# Side-chain swaps in a nanobody against a plant SNARE protein

The target is a putative SNARE protein from flowering plants (Mesangiospermae), and the sequence here may be just one domain of it. The site of interest is a largely helical surface with acidic, basic and nonpolar side chains.

Target sequence: MSAELEQIDGEITDIFRALQNGFQKLDKIKDPNRQSKQLEELTGKMRECKRLIKEFDRAIKDEESRNPPEVNKQLNEKKQSMIKELNSYVALRKTYQNSLGNKRVELFDMGTGGSDPVAEDNVQMASGYT

Starting nanobody (VHH) sequence: QVQLQESGGGLVQPGGSLRLSCAASGFPFSIYGMSWVRQAPGEGREWVSGISFSGNRTDYADSVKGRFTIARDNVKNTLYLLMDSLKSDDTAVYYCAKSRRMTSTRTLDSFDSWGQGTQVTVSS

Predicted structure:
């Protein structure tokens, strides 16, 4: 198993811990403007996590012919576990995004163009690789 | 949800051997690093040994190197610690610990789940 795969795994794991802590803090923020800013920071972490999961997948494929089949199976299971965990945070963010929109009367654009850049790609990740 | 259950502890004479087991359930065992951590009476927890998710990488504290062997069986979802040449200083409660990562580090805060522990006592 390459040092690259281990490094990417560590970066993703660190982001998941930061997401867990960040959503816990979000529950305690009452000011809608501060809550919105925190949600933007968490969205940025989710976007980076998604990029890193794509890198993890490419690294698995680059090593595939050099690994025993059981190791490749284990690495793909790890990737699927990462996708499932990211999807759970995407769903959690959506509940706060909807609640905040009601408080501010406006639904705001989390990305540059008014879309949810993390949610749009989750369907492809869940369906795109076996 | 995560369940880790240690077994195999007991009373043994100096120079003796024991094999500890840790049965794991409630998570995909084969994709996480695992460790053994021990706690002697009146002391803090001390990392003993760690193993990567596939079993290809192992690491040991200097105090046990050459005497202890960590292993895992990803079919049976079981972590092992084979302890040889036991000394009185090895007397402790031994814990099975699950890493957040595919490999295990020596840092105790890297573990997100712990077993209940099994007592190992080395005395004549």
């Amino acid at each position: 198993m390459s040092a690259e795969l281990e490094q990417i795994d560590g970066e993703i794991t660190d982001i998941f811990r930061a997401l867990q802590n960040g959503f816990q803090k979000l529950d305690k923020i009452k000011d809608p403007n501060r809550q919105s800013k925190q949600l933007e920071e968490l969205t940025g972490k989710m976007r980076e996590c998604k990029r890193l999961i794509k890198e993890f997948d490419r690294a698995i494929k680059d090593e595939e012919s050099r690994n025993p089949p059981e190791v490749n199976k284990q690495l793909n299971e790890k990737k699927q576990s990462m996708i499932k965990e990211l999807n759970s945070y995407v769903a959690l963010r959506k509940t706060y995004q909807n609640s905040l929109g009601n408080k501010r009367v406006e639904l705001f654009d989390m990305g540059t163009g008014g879309s949810d850049p993390v949610a749009e790609d989750n369907v492809q990740m869940a369906s795109g690789y076996t | 949800q995560v369940q880790l259950q240690e077994s195999g502890g007991g009373l043994v004479q100096p120079g003796g051997s024991l094999r500890l087991s840790c049965a794991a359930s409630g998570f995909p065992f084969s994709i996480y690093g695992m460790s053994w951590v021990r706690q002697a009476p009146g002391e803090g927890r001390e990392w003993v040994s760690g193993i990567s998710f596939s079993g290809n990488r192992t690491d040991y504290a200097d105090s046990v190197k050459g005497r202890f062997t960590i292993a895992r069986d990803n079919v049976k979802n079981t972590l092992y610690l084979l302890m040889d040449s036991l000394k009185s200083d090895d007397t402790a409660v031994y814990y099975c610990a699950k890493s957040r990562r595919m490999t295990s580090t020596r840092t105790l805060d890297s573990f997100d789940s712990w077993g209940q522990g099994t007592q190992v006592t080395v005395s004549s």

All structures and binding effects described here are computed predictions, not measurements. Residues are numbered sequentially along each chain, without an antibody numbering scheme. The swaps fall in the binder's recognition loops, CDR1, CDR2 and CDR3. Each variant is made from the best design so far, called the reference, and compared with it.

## R101I

Replacing arginine with isoleucine at CDR3 position 101 is predicted to be harmless, with no real benefit, so the starting design remains the reference. The swap trades a long, positive side chain for a branched, nonpolar one. Neither design can be placed reliably on the target, which leaves no contacts to interpret.

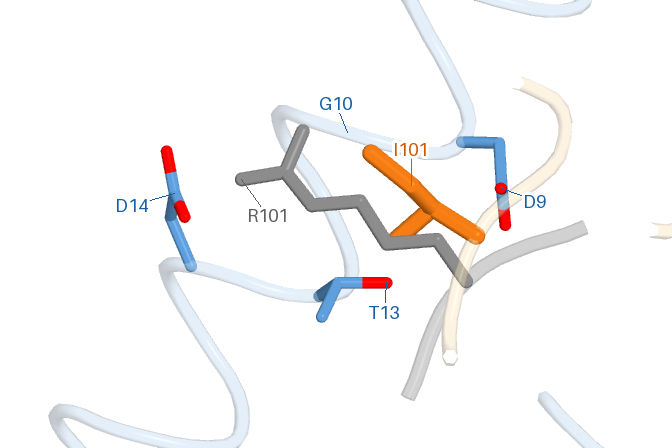
R101I is shown with the old side chain in gray, the new one in orange and target residues D9, G10, T13 and D14 in blue. These views use one predicted model apiece and draw its polar contacts as dashes; some don't hold up in repeat predictions, and the text doesn't count them.

## N56D

The CDR2 swap N56D is expected to enhance affinity, and this variant becomes the reference. The binder now has a credible pose, in which D56 only grazes target S2. Aspartate keeps roughly the shape of asparagine and adds a negative charge, but so faint a contact does not explain the result.

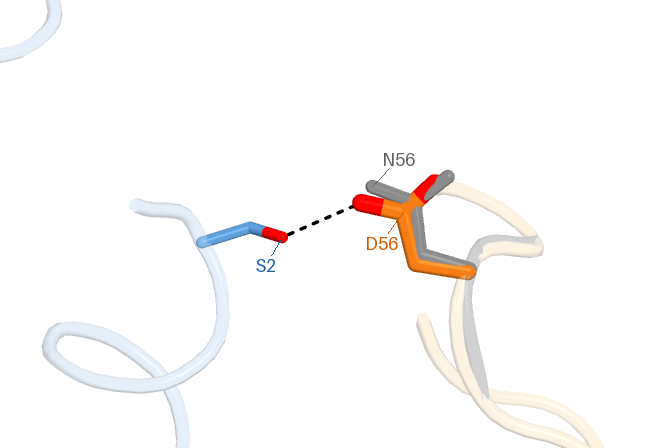
N56D is shown beside target S2, with the old binder laid onto the new pose.

## R57M

With R57M, also in CDR2, the modelled interaction gets weaker. Binder R57 forms a salt bridge, a close pairing of opposite charges, with target E6. Methionine is long and flexible but neutral, and the variant has no dependable pose. Losing the charge pair is the likely cause, and R57 stays.

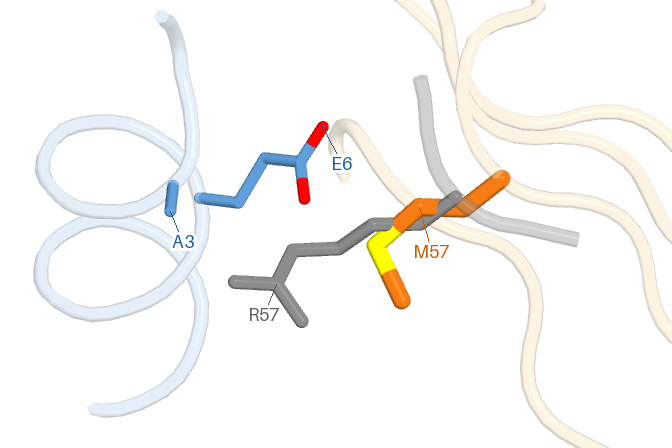
R57M is shown with target A3 and E6.

## D56V

Putting valine at CDR2 position 56 gives a poorer predicted binder. D56 merely brushes target S2, yet with V56 the binder's placement becomes uncertain. Aspartate outperforms both asparagine and valine, which suggests a role for its charge or its effect on loop shape, though no direct contact establishes either.

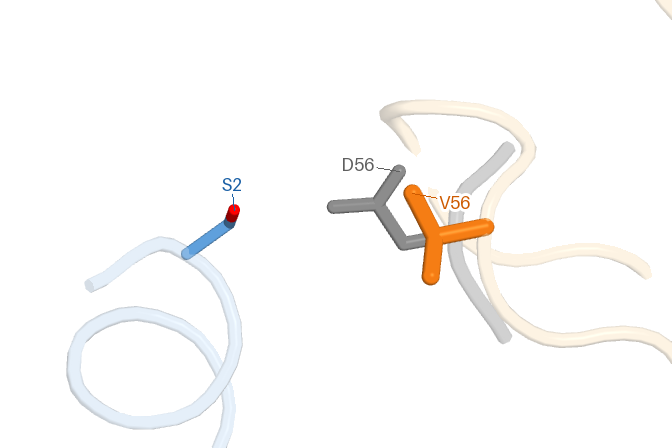
D56V is shown beside target S2.

## S110D

In CDR3, S110D is predicted to be helpful and joins D56 in the reference. Serine has no consistent partner on the target, whereas aspartate makes a salt bridge with target R17. Binder R101 also changes from resting against target G10 to hydrogen bonding with its backbone. The new charge pair is the simplest explanation for the predicted gain.

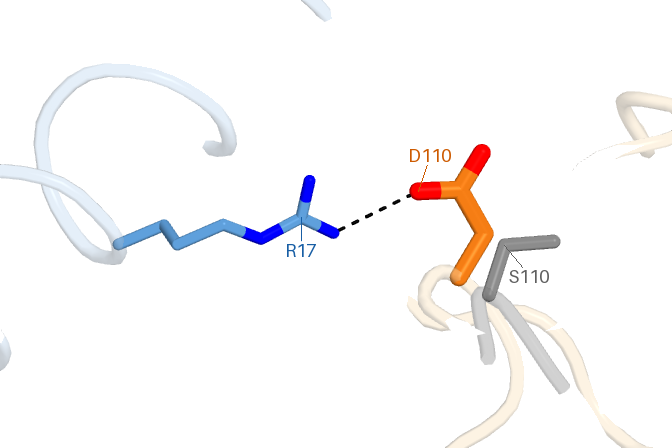
S110D is shown with target R17.

## P28Y

Exchanging CDR1 proline 28 for tyrosine brings a predicted gain, and Y28 is carried forward. Proline lies against target Q74. Tyrosine keeps that contact and also reaches target E77, packing against it and forming a hydrogen bond. The added reach may account for the gain, although removing proline also frees the loop's backbone.

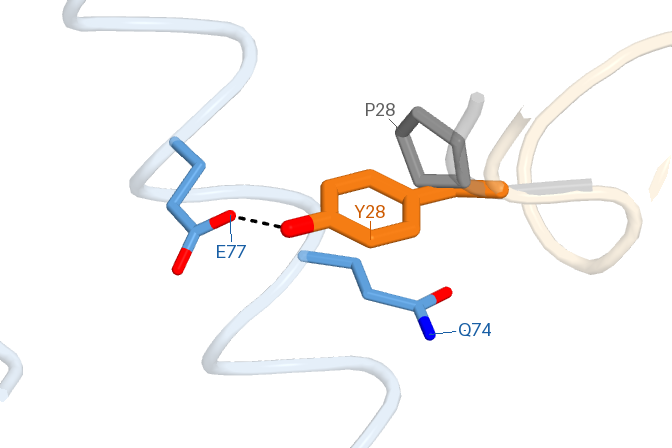
P28Y is shown with target Q74 and E77.

## I31L

The CDR1 swap I31L is expected to reduce affinity. Both isomers sit against target Q74, L75 and K78. Elsewhere, binder S30 gains a hydrogen bond to target Q74, while binder M102 loses contact with target L75. Moving the side chain's branch point may disturb neighbouring packing even when its own partners are unchanged. I31 stays.

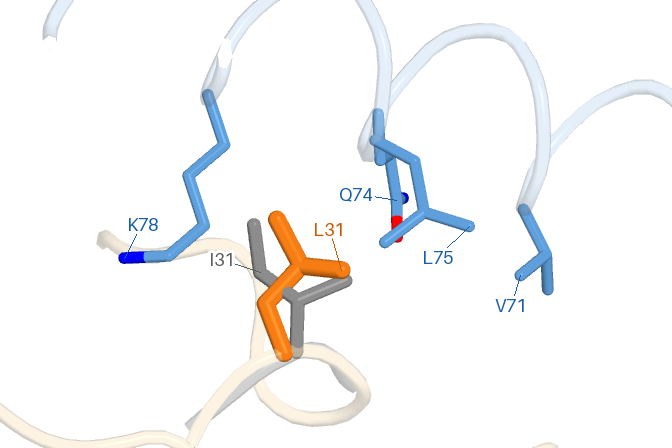
I31L is shown among target V71, Q74, L75 and K78.

## D110E

Lengthening CDR3 aspartate 110 to glutamate is predicted to be harmful. The salt bridge with target R17 survives, and binder S30 gains a hydrogen bond to target Q74, so the contacts do not account for the loss. One possibility is that the longer, more flexible acid is costlier to hold in place. The reference keeps D110.

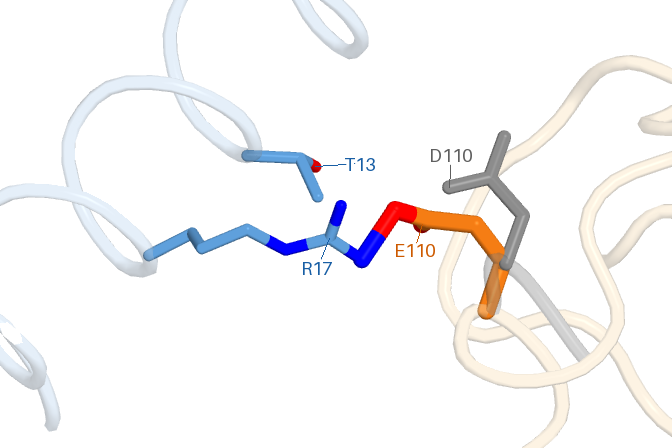
D110E is shown with target T13 and R17.

## F53S

A large predicted loss follows the CDR2 swap F53S. In the reference, the phenylalanine ring rests against target S2 and E6, while the serine variant cannot be placed with confidence. A small, polar side chain offers little of the ring's packing surface, which suggests that this position needs nonpolar bulk.

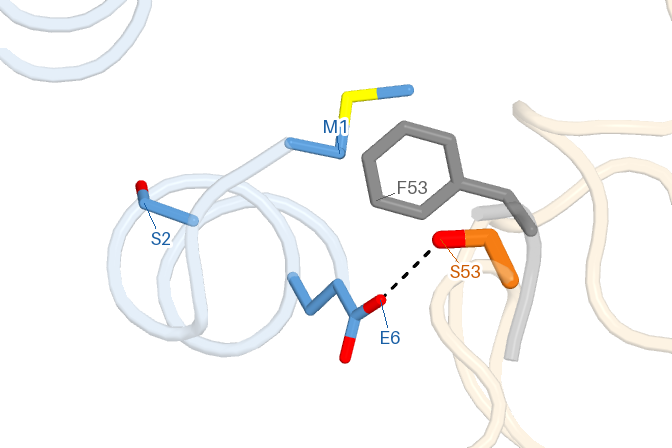
F53S is shown with target M1, S2 and E6.

## I31Y

Tyrosine at CDR1 position 31 makes the modelled interaction weaker. Isoleucine contacts target Q74, L75 and K78, whereas tyrosine contacts E77 and K78. Binder F53 picks up target M1, Q74 and L75, but binder Y28 loses its packing on Q74 and E77 along with its hydrogen bond. The larger ring appears to displace its CDR1 neighbour, and I31 is retained.

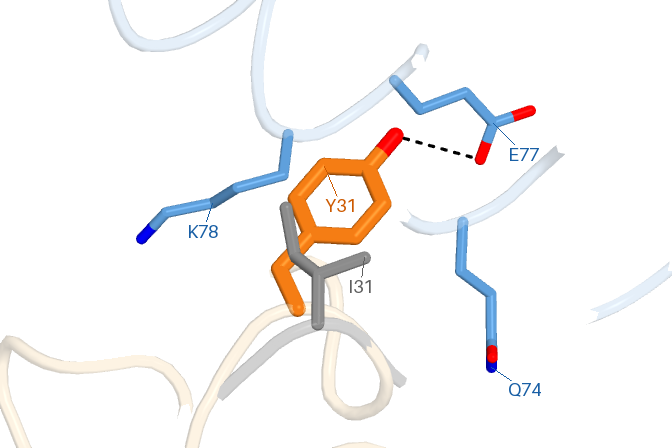
I31Y is shown with target Q74, E77 and K78, with the old binder laid onto the new pose.

## Y28F

Removing the tyrosine hydroxyl in CDR1, through Y28F, yields a poorer predicted binder. Phenylalanine still lies against target Q74 and E77 but cannot make the hydrogen bond to E77. That bond may help an aromatic ring settle beside these polar residues, an inference limited to the two rings compared. Y28 remains in the reference.

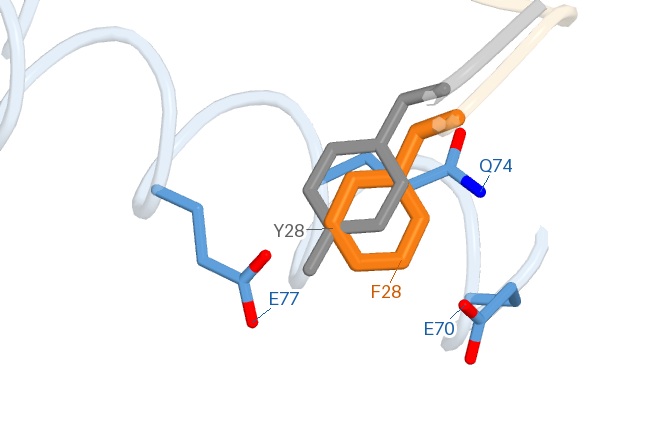
Y28F is shown with target E70, Q74 and E77.

## M102R

The CDR3 swap M102R is expected to reduce affinity sharply. Methionine nestles among target L5, D9, F56, L75 and K78, and its backbone hydrogen bonds to D9. With arginine, no reliable pose emerges. The surroundings are substantially nonpolar, so burying a charge there is probably costly despite the nearby aspartate.

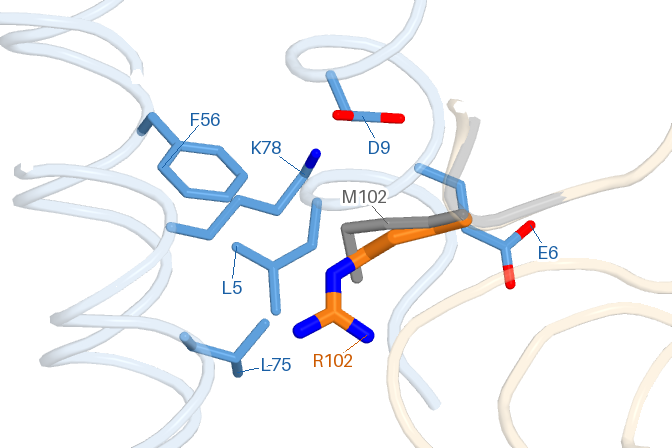
M102R is shown with target L5, E6, D9, F56, L75 and K78, with the variant laid onto the earlier design's pose.

## S52G

Trimming CDR2 serine 52 to glycine brings a predicted loss. Either residue makes only glancing contact with target E6, so the interface offers no clear reason. Glycine allows more backbone motion and might loosen the loop that carries binder F53 and R57. S52 stays.

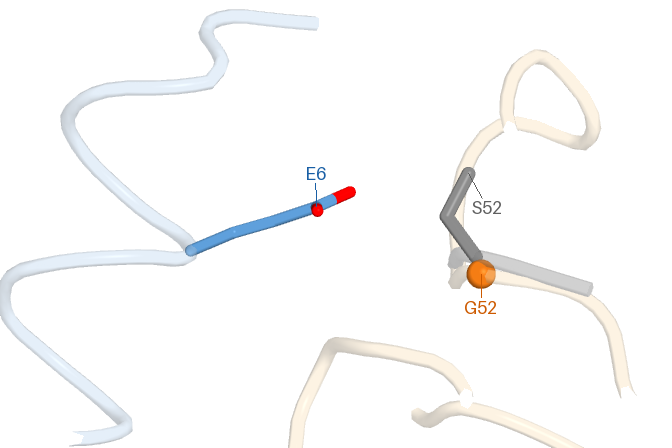
S52G is shown beside target E6.

## R101E

Reversing the charge at CDR3 position 101 is predicted to be very harmful. Binder R101 hydrogen bonds to the backbone of target G10, lies along T13 and forms a salt bridge with D14, although it is also near the target's positive R17. The glutamate variant has no trustworthy pose. Any attraction to R17 is presumably outweighed by repulsion from D14 and the loss of a hydrogen bond donor.

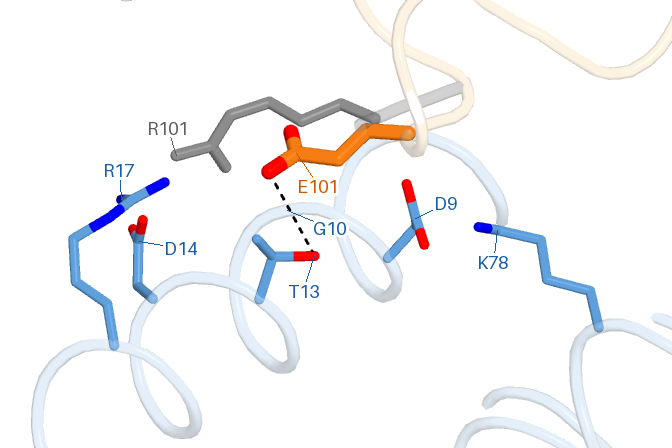
R101E is shown with target D9, G10, T13, D14, R17 and K78.

## F53V

The modelled interaction gets weaker when valine replaces F53 in CDR2. Valine touches target M1 in place of the ring's S2 and E6. Binder Y32 gains a hydrogen bond to target K78, and binder M102 gains target M1 but loses L5 and L75. The loss is milder than with serine, consistent with a small nonpolar group partly standing in for the ring. F53 is kept.

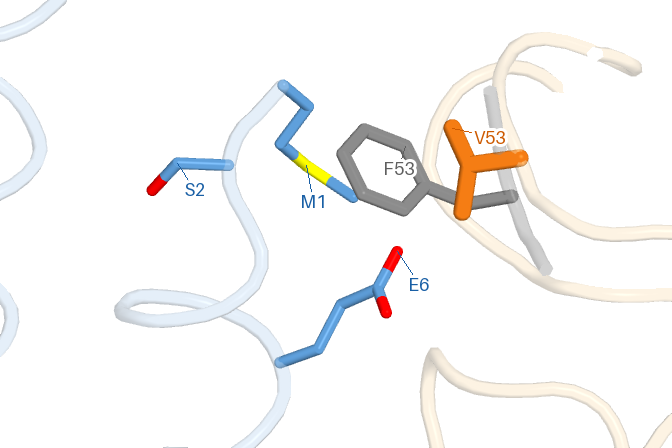
F53V is shown with target M1, S2 and E6.

## M102W

Tryptophan at CDR3 position 102 makes a far poorer predicted binder. Methionine's fit among target L5, D9, F56, L75 and K78 gives way to an uncertain placement of the whole nanobody. Hydrophobic character alone thus seems insufficient. Both tryptophan and arginine are larger than methionine, suggesting that space here is limited.

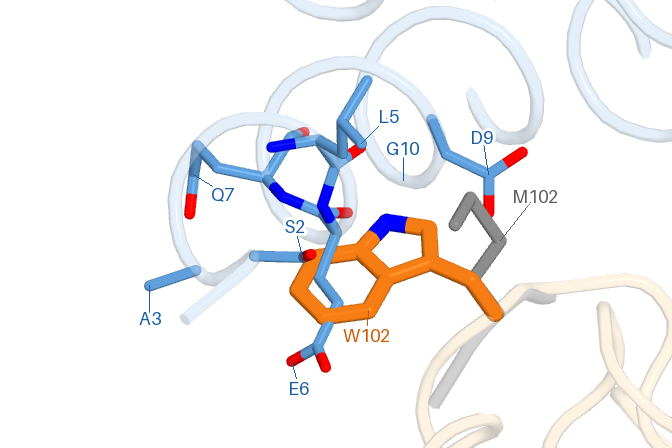
M102W is shown with target S2, A3, L5, E6, Q7, D9 and G10, with the variant laid onto the earlier design's pose.

## R101H

Histidine in place of CDR3 arginine 101 causes a large predicted loss. Arginine engages target G10, T13 and D14, while the histidine variant lacks a dependable pose. Being shorter and mostly neutral, histidine probably cannot span those partners or pair as well with D14. Isoleucine may have seemed harmless earlier because the starting design had no settled interface to lose.

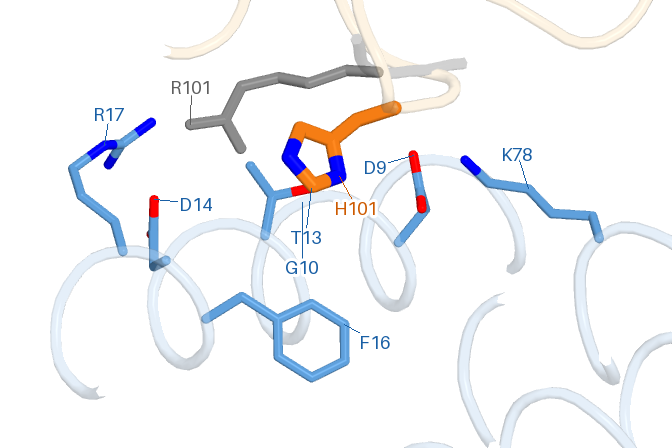
R101H is shown with target D9, G10, T13, D14, F16, R17 and K78.

## Y28L

The CDR1 swap Y28L is expected to enhance affinity greatly, and this variant becomes the reference. Leucine still packs against target E77 but gives up tyrosine's hydrogen bond and its contact with Q74.

The pose also shifts. The backbone of binder S30 now hydrogen bonds to target Q74, binder I31 trades target L75 for E77, and binder F53 gains target M1 while leaving E6. Binder R100 moves away from the like charge of target R17. The benefit plausibly comes from this wider resettling, which a compact leucine may allow more readily than either aromatic ring. A side-chain hydrogen bond at position 28 is evidently dispensable in the new pose.

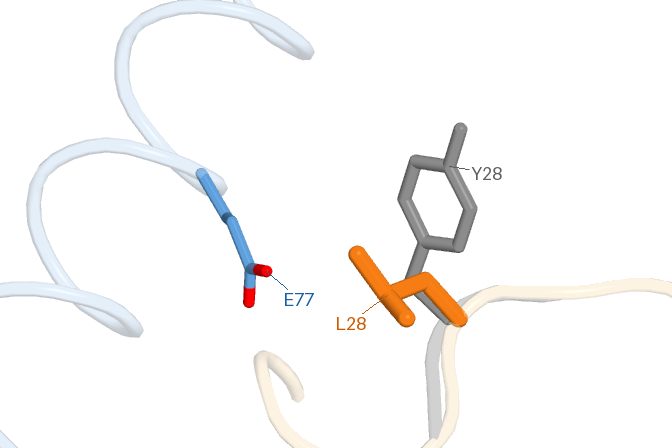
Y28L is shown beside target E77, with the old binder laid onto the new pose.

## P28L, N56D and S110D together

The best design overall carries N56D, S110D and P28L, the last reached by way of tyrosine. It is a far better predicted binder than the start, and its interface is modelled with confidence.

Final sequence: QVQLQESGGGLVQPGGSLRLSCAASGFLFSIYGMSWVRQAPGEGREWVSGISFSGDRTDYADSVKGRFTIARDNVKNTLYLLMDSLKSDDTAVYYCAKSRRMTSTRTLDDFDSWGQGTQVTVSS

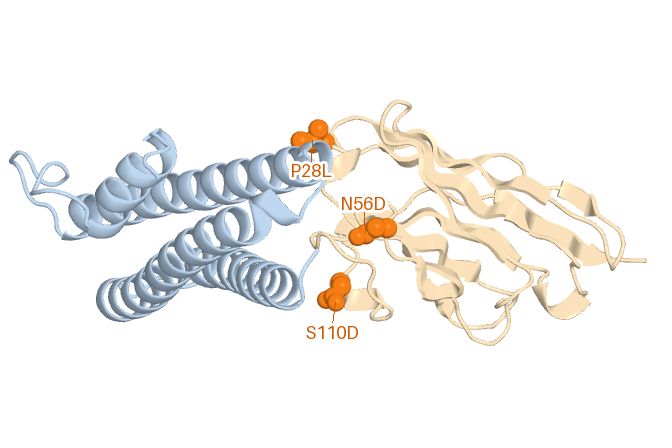
The whole final complex is shown with the target in pale blue, the binder in pale orange and the side chains that differ from the start as orange spheres.

## What this target wants from a binder

The predictions favor well-fitted nonpolar side chains. Binder M102 lies among target M1, D9, L75 and K78, with a backbone hydrogen bond to D9, and its slender, flexible shape appears important. Position 53 prefers an aromatic ring, which in the final pose meets target M1, V71, Q74 and L75. In CDR1, leucine at 28 and isoleucine at 31 suit the helix bearing target Q74, E77 and K78, supported by the backbone of binder S30.

They also favor matched charges around that packing. Binder R57, R101 and D110 pair with target E6, D14 and R17 respectively, so long, positive side chains belong at 57 and 101 and a short acid at 110. Binder R100 pairs with target E85, and binder T103 rests on target E6, though no variant tests either. Aspartate at binder position 56 and serine at 52 are preferred for reasons the contacts leave open.

The largest predicted losses come from putting arginine or tryptophan at 102, glutamate or histidine at 101, or serine at 53. Even conservative swaps such as I31L and D110E are disfavored, so the predictions call for the right length and shape as well as the right chemistry.